Swapping side chains on a minibinder for a bacterial GDSL family lipase

The target is a bacterial GDSL family lipase, or possibly one domain of it: MQILFLGDSLVEFHNWQTCFPAHRVVNAGRAGETVAGLLATLPRHLRRCPDPERVVIMIGTNNLLREEYGFLPEYAEILDVLGSALAPARITVTSLPPIRAAHLAPTVVPRLNEGLLQLSQQKKVAFLDLCAAFNTGEPDAAACFAEDGVHFSDLGYSIWSAWLARVL

The starting minibinder is: SIQKKAKKMFKKMDKEHRKKARDEAKELRKEFKKKKAKIRKNSKSKEEAAAKLAKASANPERLLYMAVVKFYAAFKRKLRGESDDD

This is the structural model for those sequences.
């Protein structure tokens, strides 16, 4: 299958092709990307990968770092564009990860992830809960992060890849 | 430290990507300066302002680091022949 990965550095900085050797991976993750930025650049990504059978998206971490929390309307637009342009591709929305950032109130990520789950249900796309994945795979989600509290450790990526393999 | 990592990445980039990283860092510093001023204006006491500033100040070095990461990644894509432009 051809799998398109969309997102920021958390998508970009992993070798998805090595994780899924039986598939053709297009890694369109772009470090620093925001939800609005991905929406604006979608036509370029779709020209490069017009007929994927699977789409995996994780975006919004840079919005959290910038304290921009009102991105769900733009996320909905992304899903509308993907569903229209790439039908019948199966789309998987990945939750925001439980990043370790002192400026975030502890309720912010859970509330936004509840909104992403509801949006995914409304748009009839799959949802992968990365917070649940990190907590189930290890007793302390901290082991899933690099020193900066944002990028993932090798363990974090192995857990994400294992959970993703179940739904691809 | 993240400052040391950022300096190492910055030195490895070409002129184009270093300029982009500097320009974004300049904008982030302007935005943070405005945020600090707003916190001072809108807080009901010096104690409230200090608490809000301490919390807000935890993030700026991370944002500057992430700007360098962004353009270092773009530079590496360019070296691999992966254009972002079409």
């Amino acid at each position: 299958m051809q799998i398109l990965f969309l997102g920021d550095s958390l998508v970009e900085f992993h070798n998805w092709q090595t994780c899924f050797p039986a598939h053709r991976v297009v890694n369109a993750g772009r470090a620093g990307e925001t939800v609005a930025g991905l929406l604006a650049t979608l036509p370029r990504h779709l020209r490069r990968c017009p007929d994927p059978e699977r789409v995996v998206i994780m975006i919004g971490t840079n919005n959290l770092l910038r304290e921009e929390y009102g991105f769900l309307p733009e996320y909905a637009e992304i899903l509308d564009v993907l569903g229209s342009a790439l039908a019948p591709a199966r789309i998987t929305v990945t939750s925001l990860p439980p990043i370790r950032a002192a400026h975030l109130a502890p309720t912010v990520v859970p509330r936004l992830n509840e909104g992403l789950l509801q949006l995914s249900q409304q748009k009839k796309v799959a949802f992968l809960d990365l917070c649940a994945a990190f907590n189930t795979g290890e007793p302390d989600a901290a082991a899933c992060f690099a020193e900066d509290g944002v990028h993932f450790s090798d363990l974090g990526y192995s857990i994400w890849s294992a959970w993703l393999a179940r739904v691809l | 430290s993240i400052q040391k990592k950022a300096k190492k990445m910055f030195k490895k980039m070409d002129k184009e990507h270093r300029k982009k990283a500097r320009d974004e860092a300049k904008e982030l510093r302007k935005e943070f300066k405005k945020k600090k001023a707003k916190i001072r204006k809108n807080s009901k006491s010096k104690e409230e302002a200090a608490a809000k500033l301490a919390k807000a100040s935890a993030n700026p070095e991370r944002l500057l680091y992430m700007a360098v990461v962004k353009f270092y990644a773009a530079f590496k894509r360019k070296l691999r022949g992966e254009s972002d432009d079409d």

All structures and binding effects here are computed predictions, not experimental findings.

Round 1. In the variant that swaps arginine 77 to glutamate, serine 83 to glutamate and aspartate 85 to glutamate, predicted recognition of the target is far poorer than in the starting design, our first reference. In that design, Arg77 on the binder's third helix forms a salt bridge with target Glu12 and lies against target Arg30 despite their like charges. In the binder's tail, Ser83 makes a backbone hydrogen bond to target Arg48, while Asp85 only grazes the surface. The variant has no reliable placement. A negative charge facing Glu12 is a plausible cause, though the swaps cannot be separated.

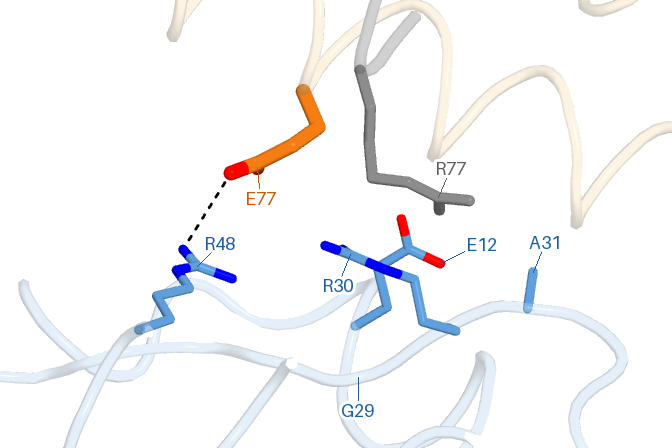
Arginine 77 to glutamate near target Glu12, Arg30 and Arg48, with the old side chain gray, the new one orange and target residues blue. Dashes in these pictures mark polar contacts in a single prediction; a bond that most other predictions lack is treated as absent in the text.

Round 2. The binder is modified by swapping arginine 77 to histidine and aspartate 84 to tryptophan, and its predicted affinity falls sharply. Histidine is shorter than arginine and mostly neutral, a poor substitute opposite target Glu12. Tryptophan cannot reproduce the salt bridge from the binder's Asp84 to target Arg30. Either loss might explain why no convincing complex forms.

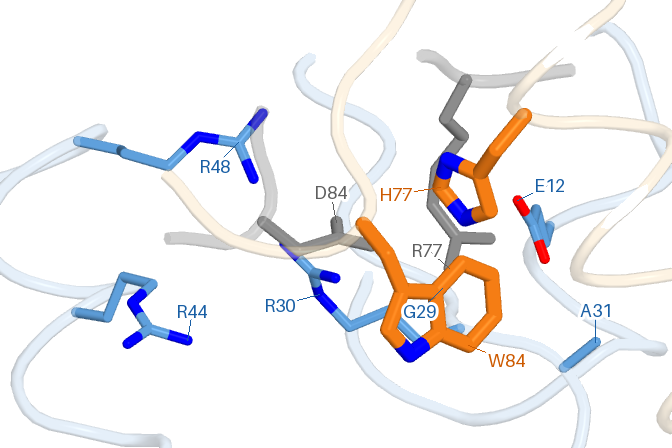
Arginine 77 to histidine and aspartate 84 to tryptophan, with target Glu12, Arg30, Arg44 and Arg48.

Round 3. If we swap arginine 77 to glycine and aspartate 86 to glutamate, the binder is expected to bind much less strongly. Its docking is again uncertain. The binder's last residue, Asp86, only brushes target Arg44 and Arg47, and its swap keeps the charge. Suspicion therefore falls on glycine, which removes the side chain that pairs with target Glu12 and tends to weaken helices.

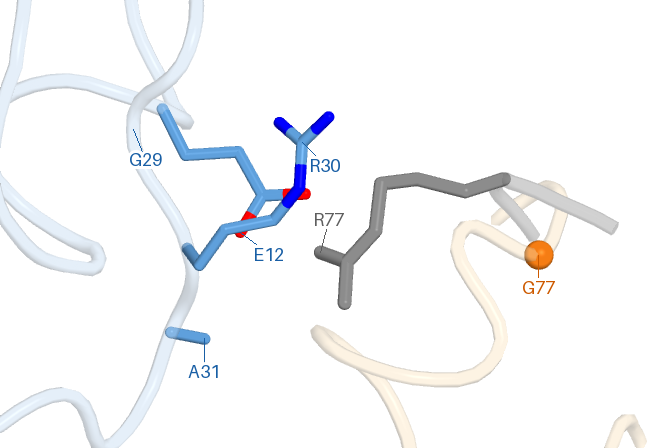
Arginine 77 to glycine, overlaid on the reference pose beside target Glu12 and Arg30.

Round 4. With arginine 62 to lysine, tyrosine 65 to leucine and aspartate 86 to serine, modelled recognition is poorer than in the reference. On the third helix, Lys62 keeps arginine's hydrogen bond to the backbone of target Asp148 and adds packing on target Ala101. Binder Leu65, however, loses the tyrosine's contact with Asp148, while Ser86 stays peripheral. Binder Leu63 gains target Arg66, but binder Lys5 and Met66 lose hold of target Glu147 and Leu65, respectively. The missing ring may be the main cost.

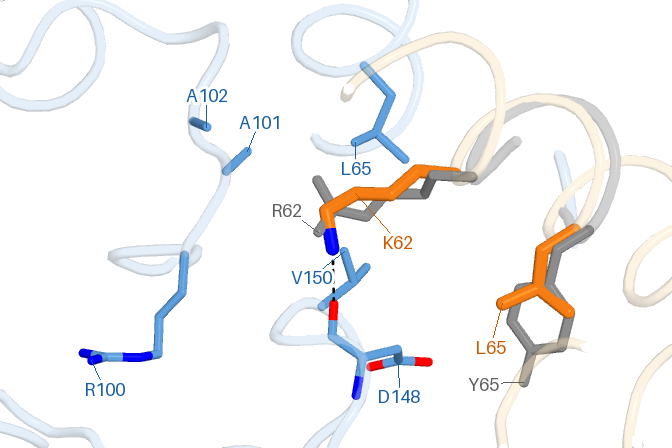
Arginine 62 to lysine and tyrosine 65 to leucine, with target Leu65, Ala101 and Asp148.

Round 5. Swapping lysine 70 to arginine and arginine 77 to tryptophan makes computed affinity fall steeply. In the reference, Lys70 of the third helix rests on target Ala31 and Gly32, where a broader tip might fit badly. Tryptophan offers bulk but no charge for target Glu12. The variant cannot be placed with confidence, so both explanations remain inferences.

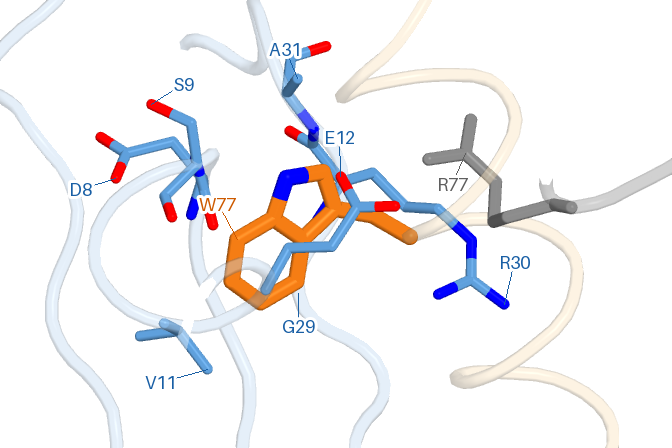
Arginine 77 to tryptophan, superimposed on the reference pose near target Glu12, Arg30 and Ala31.

Round 6. If the swaps are lysine 5 to glycine, leucine 28 to aspartate and lysine 70 to glutamine, the binder is predicted to bind far less strongly. Glycine removes the first helix's salt bridge to target Glu147, and glutamine shortens the side chain resting on target Ala31 and Gly32. Leu28, on the second helix, hardly meets the target, so a charge there might instead disturb the binder's fold. No dependable pose emerges, even with the binder's Arg77 intact.

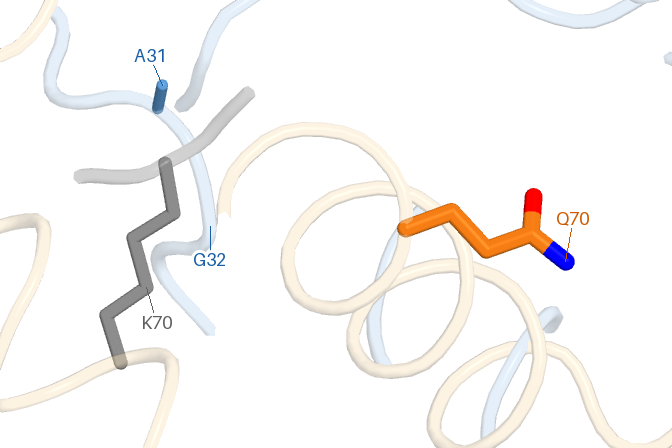
Lysine 70 to glutamine, overlaid on the reference pose beside target Ala31 and Gly32.

Round 7. In the variant with lysine 55 to leucine and asparagine 59 to lysine, predicted recognition improves, and both swaps enter the reference. Both sit on the third helix. Lys55 only skims target His103, and leucine lightly touches target Leu104 and Ala105 as well. Neither residue at binder position 59 makes a lasting contact, and binder Lys5 loses its bridge to target Glu147. These contacts do not explain the gain.

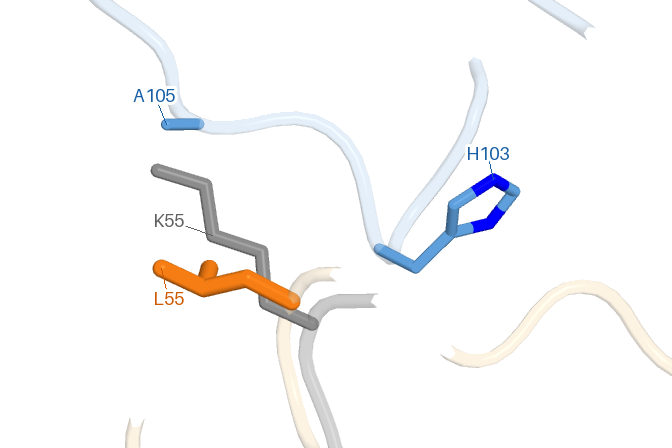
Lysine 55 to leucine near target His103 and Ala105, with the old binder laid onto the new pose.

Round 8. The binder next takes isoleucine 2 to leucine, leucine 28 to isoleucine and proline 60 to glutamate, and its modelled affinity rises. All three are carried forward. Leu2, on the first helix, packs on target Asp148 as isoleucine did, and position 60 stays out of contact. The second helix lets go of target Arg66 at positions 28, 31 and 32. Meanwhile, binder Lys59 gains packing and a salt bridge with target Glu67, and binder Lys5 regains target Glu147. Removing a proline may let the third helix settle better, but no swap is tested alone.

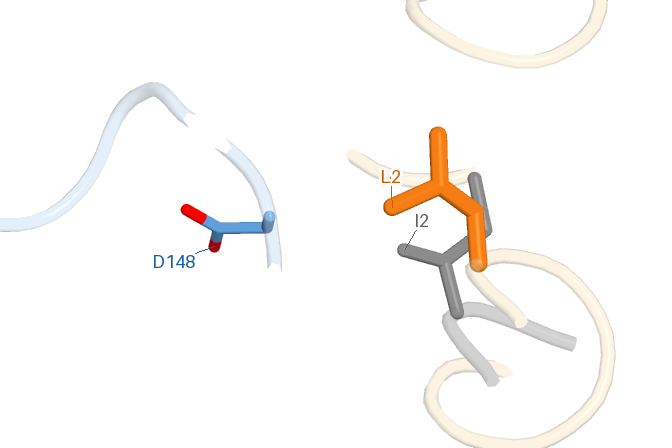
Isoleucine 2 to leucine beside target Asp148.

Round 9. If we swap leucine 55 to methionine and arginine 77 to alanine, the binder is expected to bind much more weakly. Binder Leu55 has only glancing contact with target Ala102 and His103. Alanine suits a helix but cannot replace arginine's bridge to target Glu12 or its packing on target Arg30. The absence of a trustworthy pose therefore suggests that the arginine side chain itself matters, beyond keeping the helix intact.

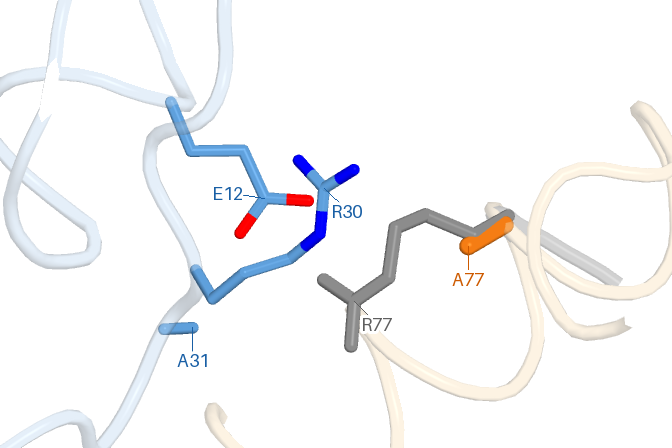
Arginine 77 to alanine, laid onto the reference pose near target Glu12 and Arg30.

Round 10. With lysine 5 to methionine and arginine 62 to methionine, computed recognition is improved, and this variant becomes the reference. Binder Met5 trades a salt bridge with target Glu147 for packing on Glu147 and Asp148. Binder Met62 gives up hydrogen bonds to the backbone of target Arg100 and Asp148 but still packs on target Leu65, His103 and Val150. Binder Met66 now also reaches Val150, while binder Asp84 loses target Arg30. This largely nonpolar patch may prefer methionine because burying it carries no cost for stripping water from a charge.

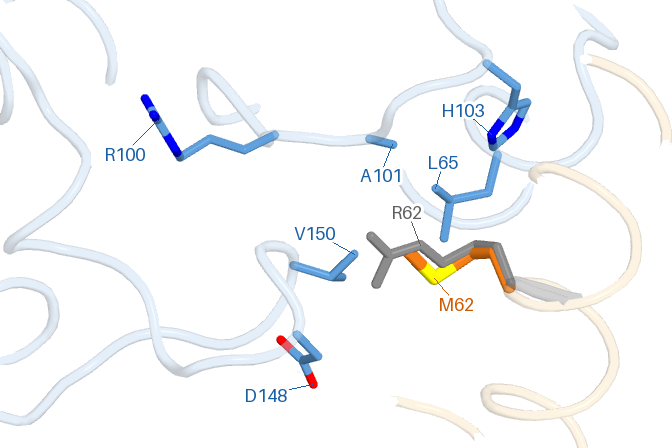
Arginine 62 to methionine among target Leu65, His103, Asp148 and Val150.

Round 11. The swaps are valine 69 to threonine and serine 83 to glutamine, and predicted affinity holds about steady, so the reference stays. Val69, on the third helix, packs on target Phe13 and His151. Threonine, similar in shape but more polar, keeps only Phe13. In the binder's tail, Gln83 loses serine's faint contact with target Arg30, while Asp84 recovers its bridge there. These changes may be minor or may cancel.

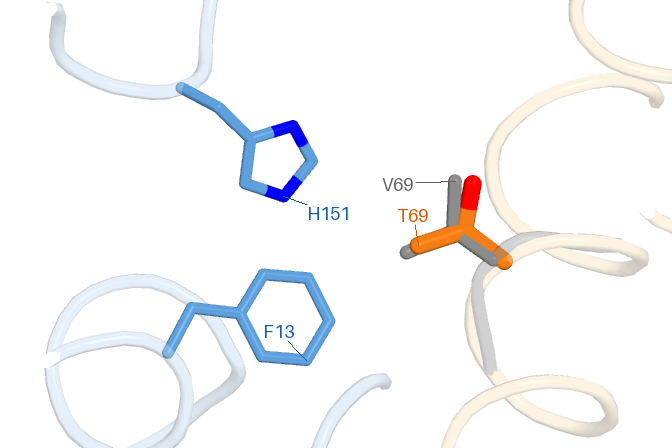
Valine 69 to threonine with target Phe13 and His151.

Round 12. If edited by valine 69 to leucine and arginine 80 to asparagine, the binder is predicted to bind about as strongly, and neither swap is kept. Binder Leu69 covers target Phe13 and His151 as valine does, although binder Met66 slips off target Val150. Arg80, late in the third helix, scarcely touches target Glu12, and asparagine makes no lasting contact. Position 69 seems to tolerate modest changes in size and polarity.

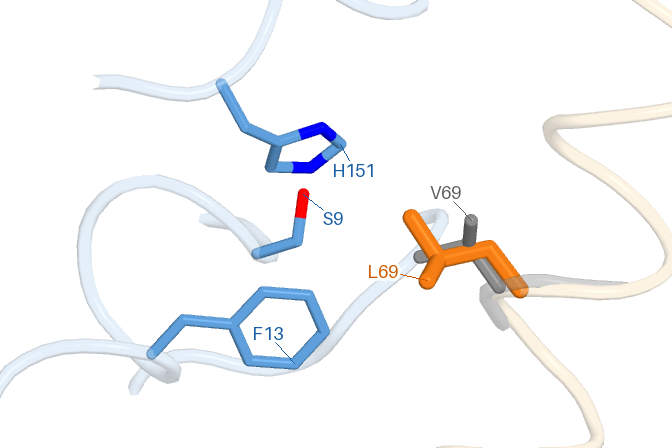
Valine 69 to leucine near target Ser9, Phe13 and His151.

Round 13. In the variant with tyrosine 65 to isoleucine and serine 83 to aspartate, modelled recognition is poorer than in the reference. Binder Tyr65 both packs on and hydrogen bonds to target Asp148, and isoleucine does neither. Binder Met5 also loses target Glu147 and Asp148, and binder Val69 loses target His151. New contacts from binder Leu2 to Glu147 and binder Asp84 to target Arg30 apparently do not compensate. Since binder position 83 is marginal before and after, the tyrosine is the likelier loss.

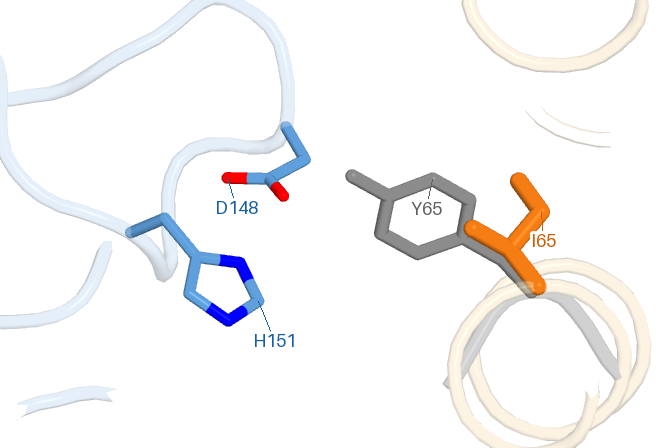
Tyrosine 65 to isoleucine beside target Asp148 and His151.

Round 14. The binder is modified by leucine 2 to alanine, alanine 58 to glutamate and tyrosine 65 to arginine, and its expected affinity drops sharply. Arginine could in principle pair with target Asp148, yet it finds no stable contact. Binder Ala2 only grazes that residue, and binder Met5 comes away from it too. Glu58, on the third helix, merely brushes target Ala102. Losing several supports around Asp148 together probably explains the size of the drop.

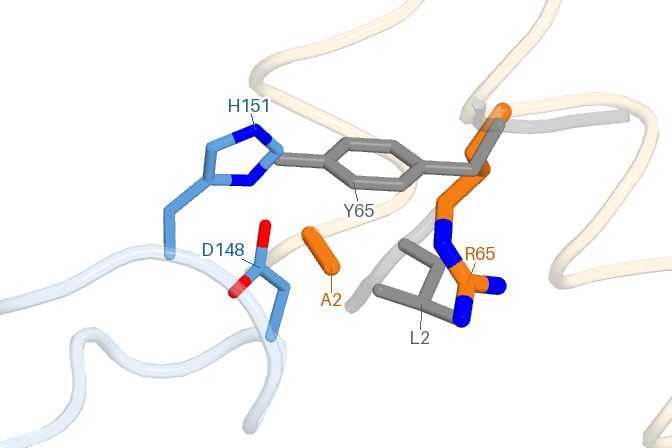
Leucine 2 to alanine and tyrosine 65 to arginine, with target Asp148 and His151.

Round 15. If we swap alanine 58 to tyrosine, lysine 59 to phenylalanine and tyrosine 65 to lysine, the binder is predicted to bind far less strongly. Both new rings pack on target Ala101, and Phe59 also meets target Leu65 and Glu67. But the bridge to Glu67 and the hydrogen bond to target Arg66's backbone disappear, and binder Lys65 fails to hold target Asp148. The pose shifts, with binder Met5 leaving target Glu147 and Asp148 and binder Met62 leaving target His103. The added packing seems to come at the expense of the established fit.

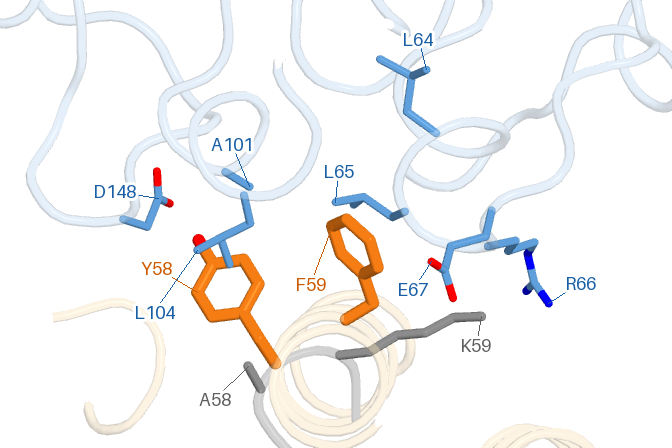
Alanine 58 to tyrosine and lysine 59 to phenylalanine near target Leu65, Arg66, Glu67 and Ala101.

Round 16. With lysine 70 to threonine and arginine 77 to tryptophan, computed recognition is far poorer than in the reference. Short, branched threonine may not reach target Ala31 and Gly32, and tryptophan again removes the charge partner of target Glu12. As in round 5, no credible pose is found, so the gains made elsewhere do not rescue changes at these two positions.

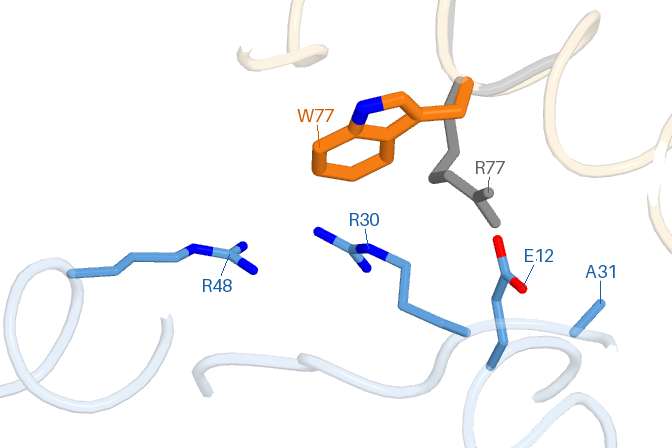
Arginine 77 to tryptophan, overlaid on the reference pose near target Glu12, Arg30 and Arg48.

Round 17. Swapping methionine 5 to lysine and serine 83 to aspartate leaves predicted affinity roughly steady, and the reference is unchanged. Binder Lys5 restores the bridge to target Glu147 but gives up packing on target Asp148. Binder Asp83 makes no steady contact, binder Asp84 regains target Arg30, and binder Lys70 sits near the like-charged target Arg66. The tie hints that Met62 mattered more than Met5 in round 10, and that Asp83 was not the problem in round 13.

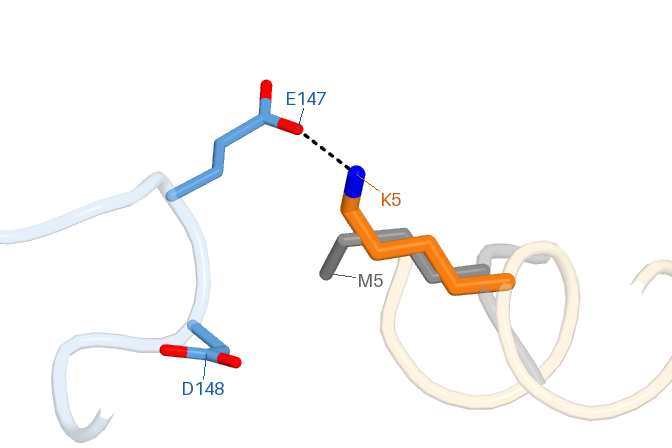
Methionine 5 to lysine beside target Glu147 and Asp148.

Round 18. If edited by methionine 5 to lysine, lysine 46 to proline and lysine 59 to methionine, the binder is expected to bind about as strongly, so the swaps are not kept. Binder Lys5 again pairs with target Glu147, and position 46, early in the third helix, stays clear of the target. Binder Met59 loses lysine's polar bonds but keeps its packing on target Arg66, Glu67 and His103. Binder Lys35 now bridges to Glu67, which may offset the loss.

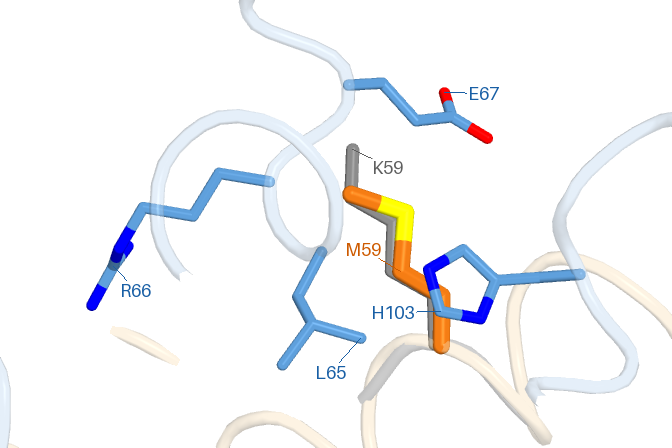
Lysine 59 to methionine with target Arg66, Glu67 and His103.

The best design is the round 10 reference, which is predicted to bind far better than the start. It carries Leu2, Met5, Ile28, Leu55, Lys59, Glu60 and Met62 as its changed residues: SLQKMAKKMFKKMDKEHRKKARDEAKEIRKEFKKKKAKIRKNSKSKEEAAAKLALASAKEEMLLYMAVVKFYAAFKRKLRGESDDD

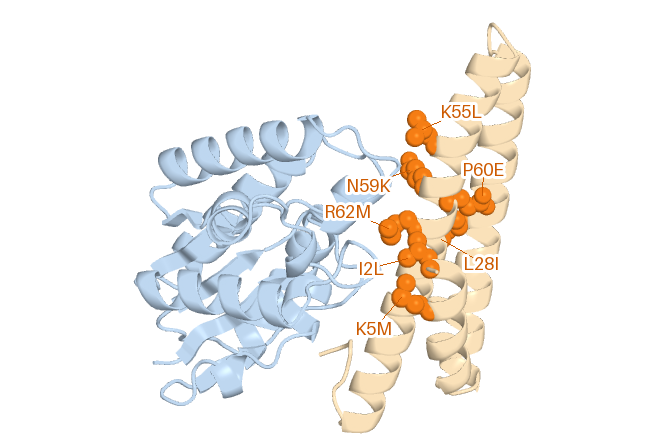
The final complex, with the target pale blue, the binder pale orange and side chains that differ from the start as orange spheres.

The predictions favor a binder whose third helix carries most of the interface. They favor arginine at position 77, facing target Glu12 and Arg30, and tyrosine at 65, offering a ring and a hydroxyl to target Asp148. Every variant lacking Arg77 loses a reliable pose, and every variant lacking Tyr65 does worse, although other swaps always accompany these. Lys70, against target Ala31 and Gly32, is also best left alone, on less direct evidence.

Along the same helix, the models favor nonpolar packing: Met62, Leu63 and Met66 around target Leu65, and Val69 and Ala73 on target Phe13, with leucine or threonine tolerated at 69. Position 59 suits a long, flexible side chain, lysine or methionine, across target Arg66, Glu67 and His103. On the first helix, Leu2 and either methionine or lysine at 5 cover target Glu147 and Asp148. The binder's tail appears to matter little. The predictions argue against trading Tyr65 for an aliphatic or positively charged residue, and caution against bulky rings at 58 and 59 or a smaller side chain at 2, though these were tried only alongside the loss of Tyr65.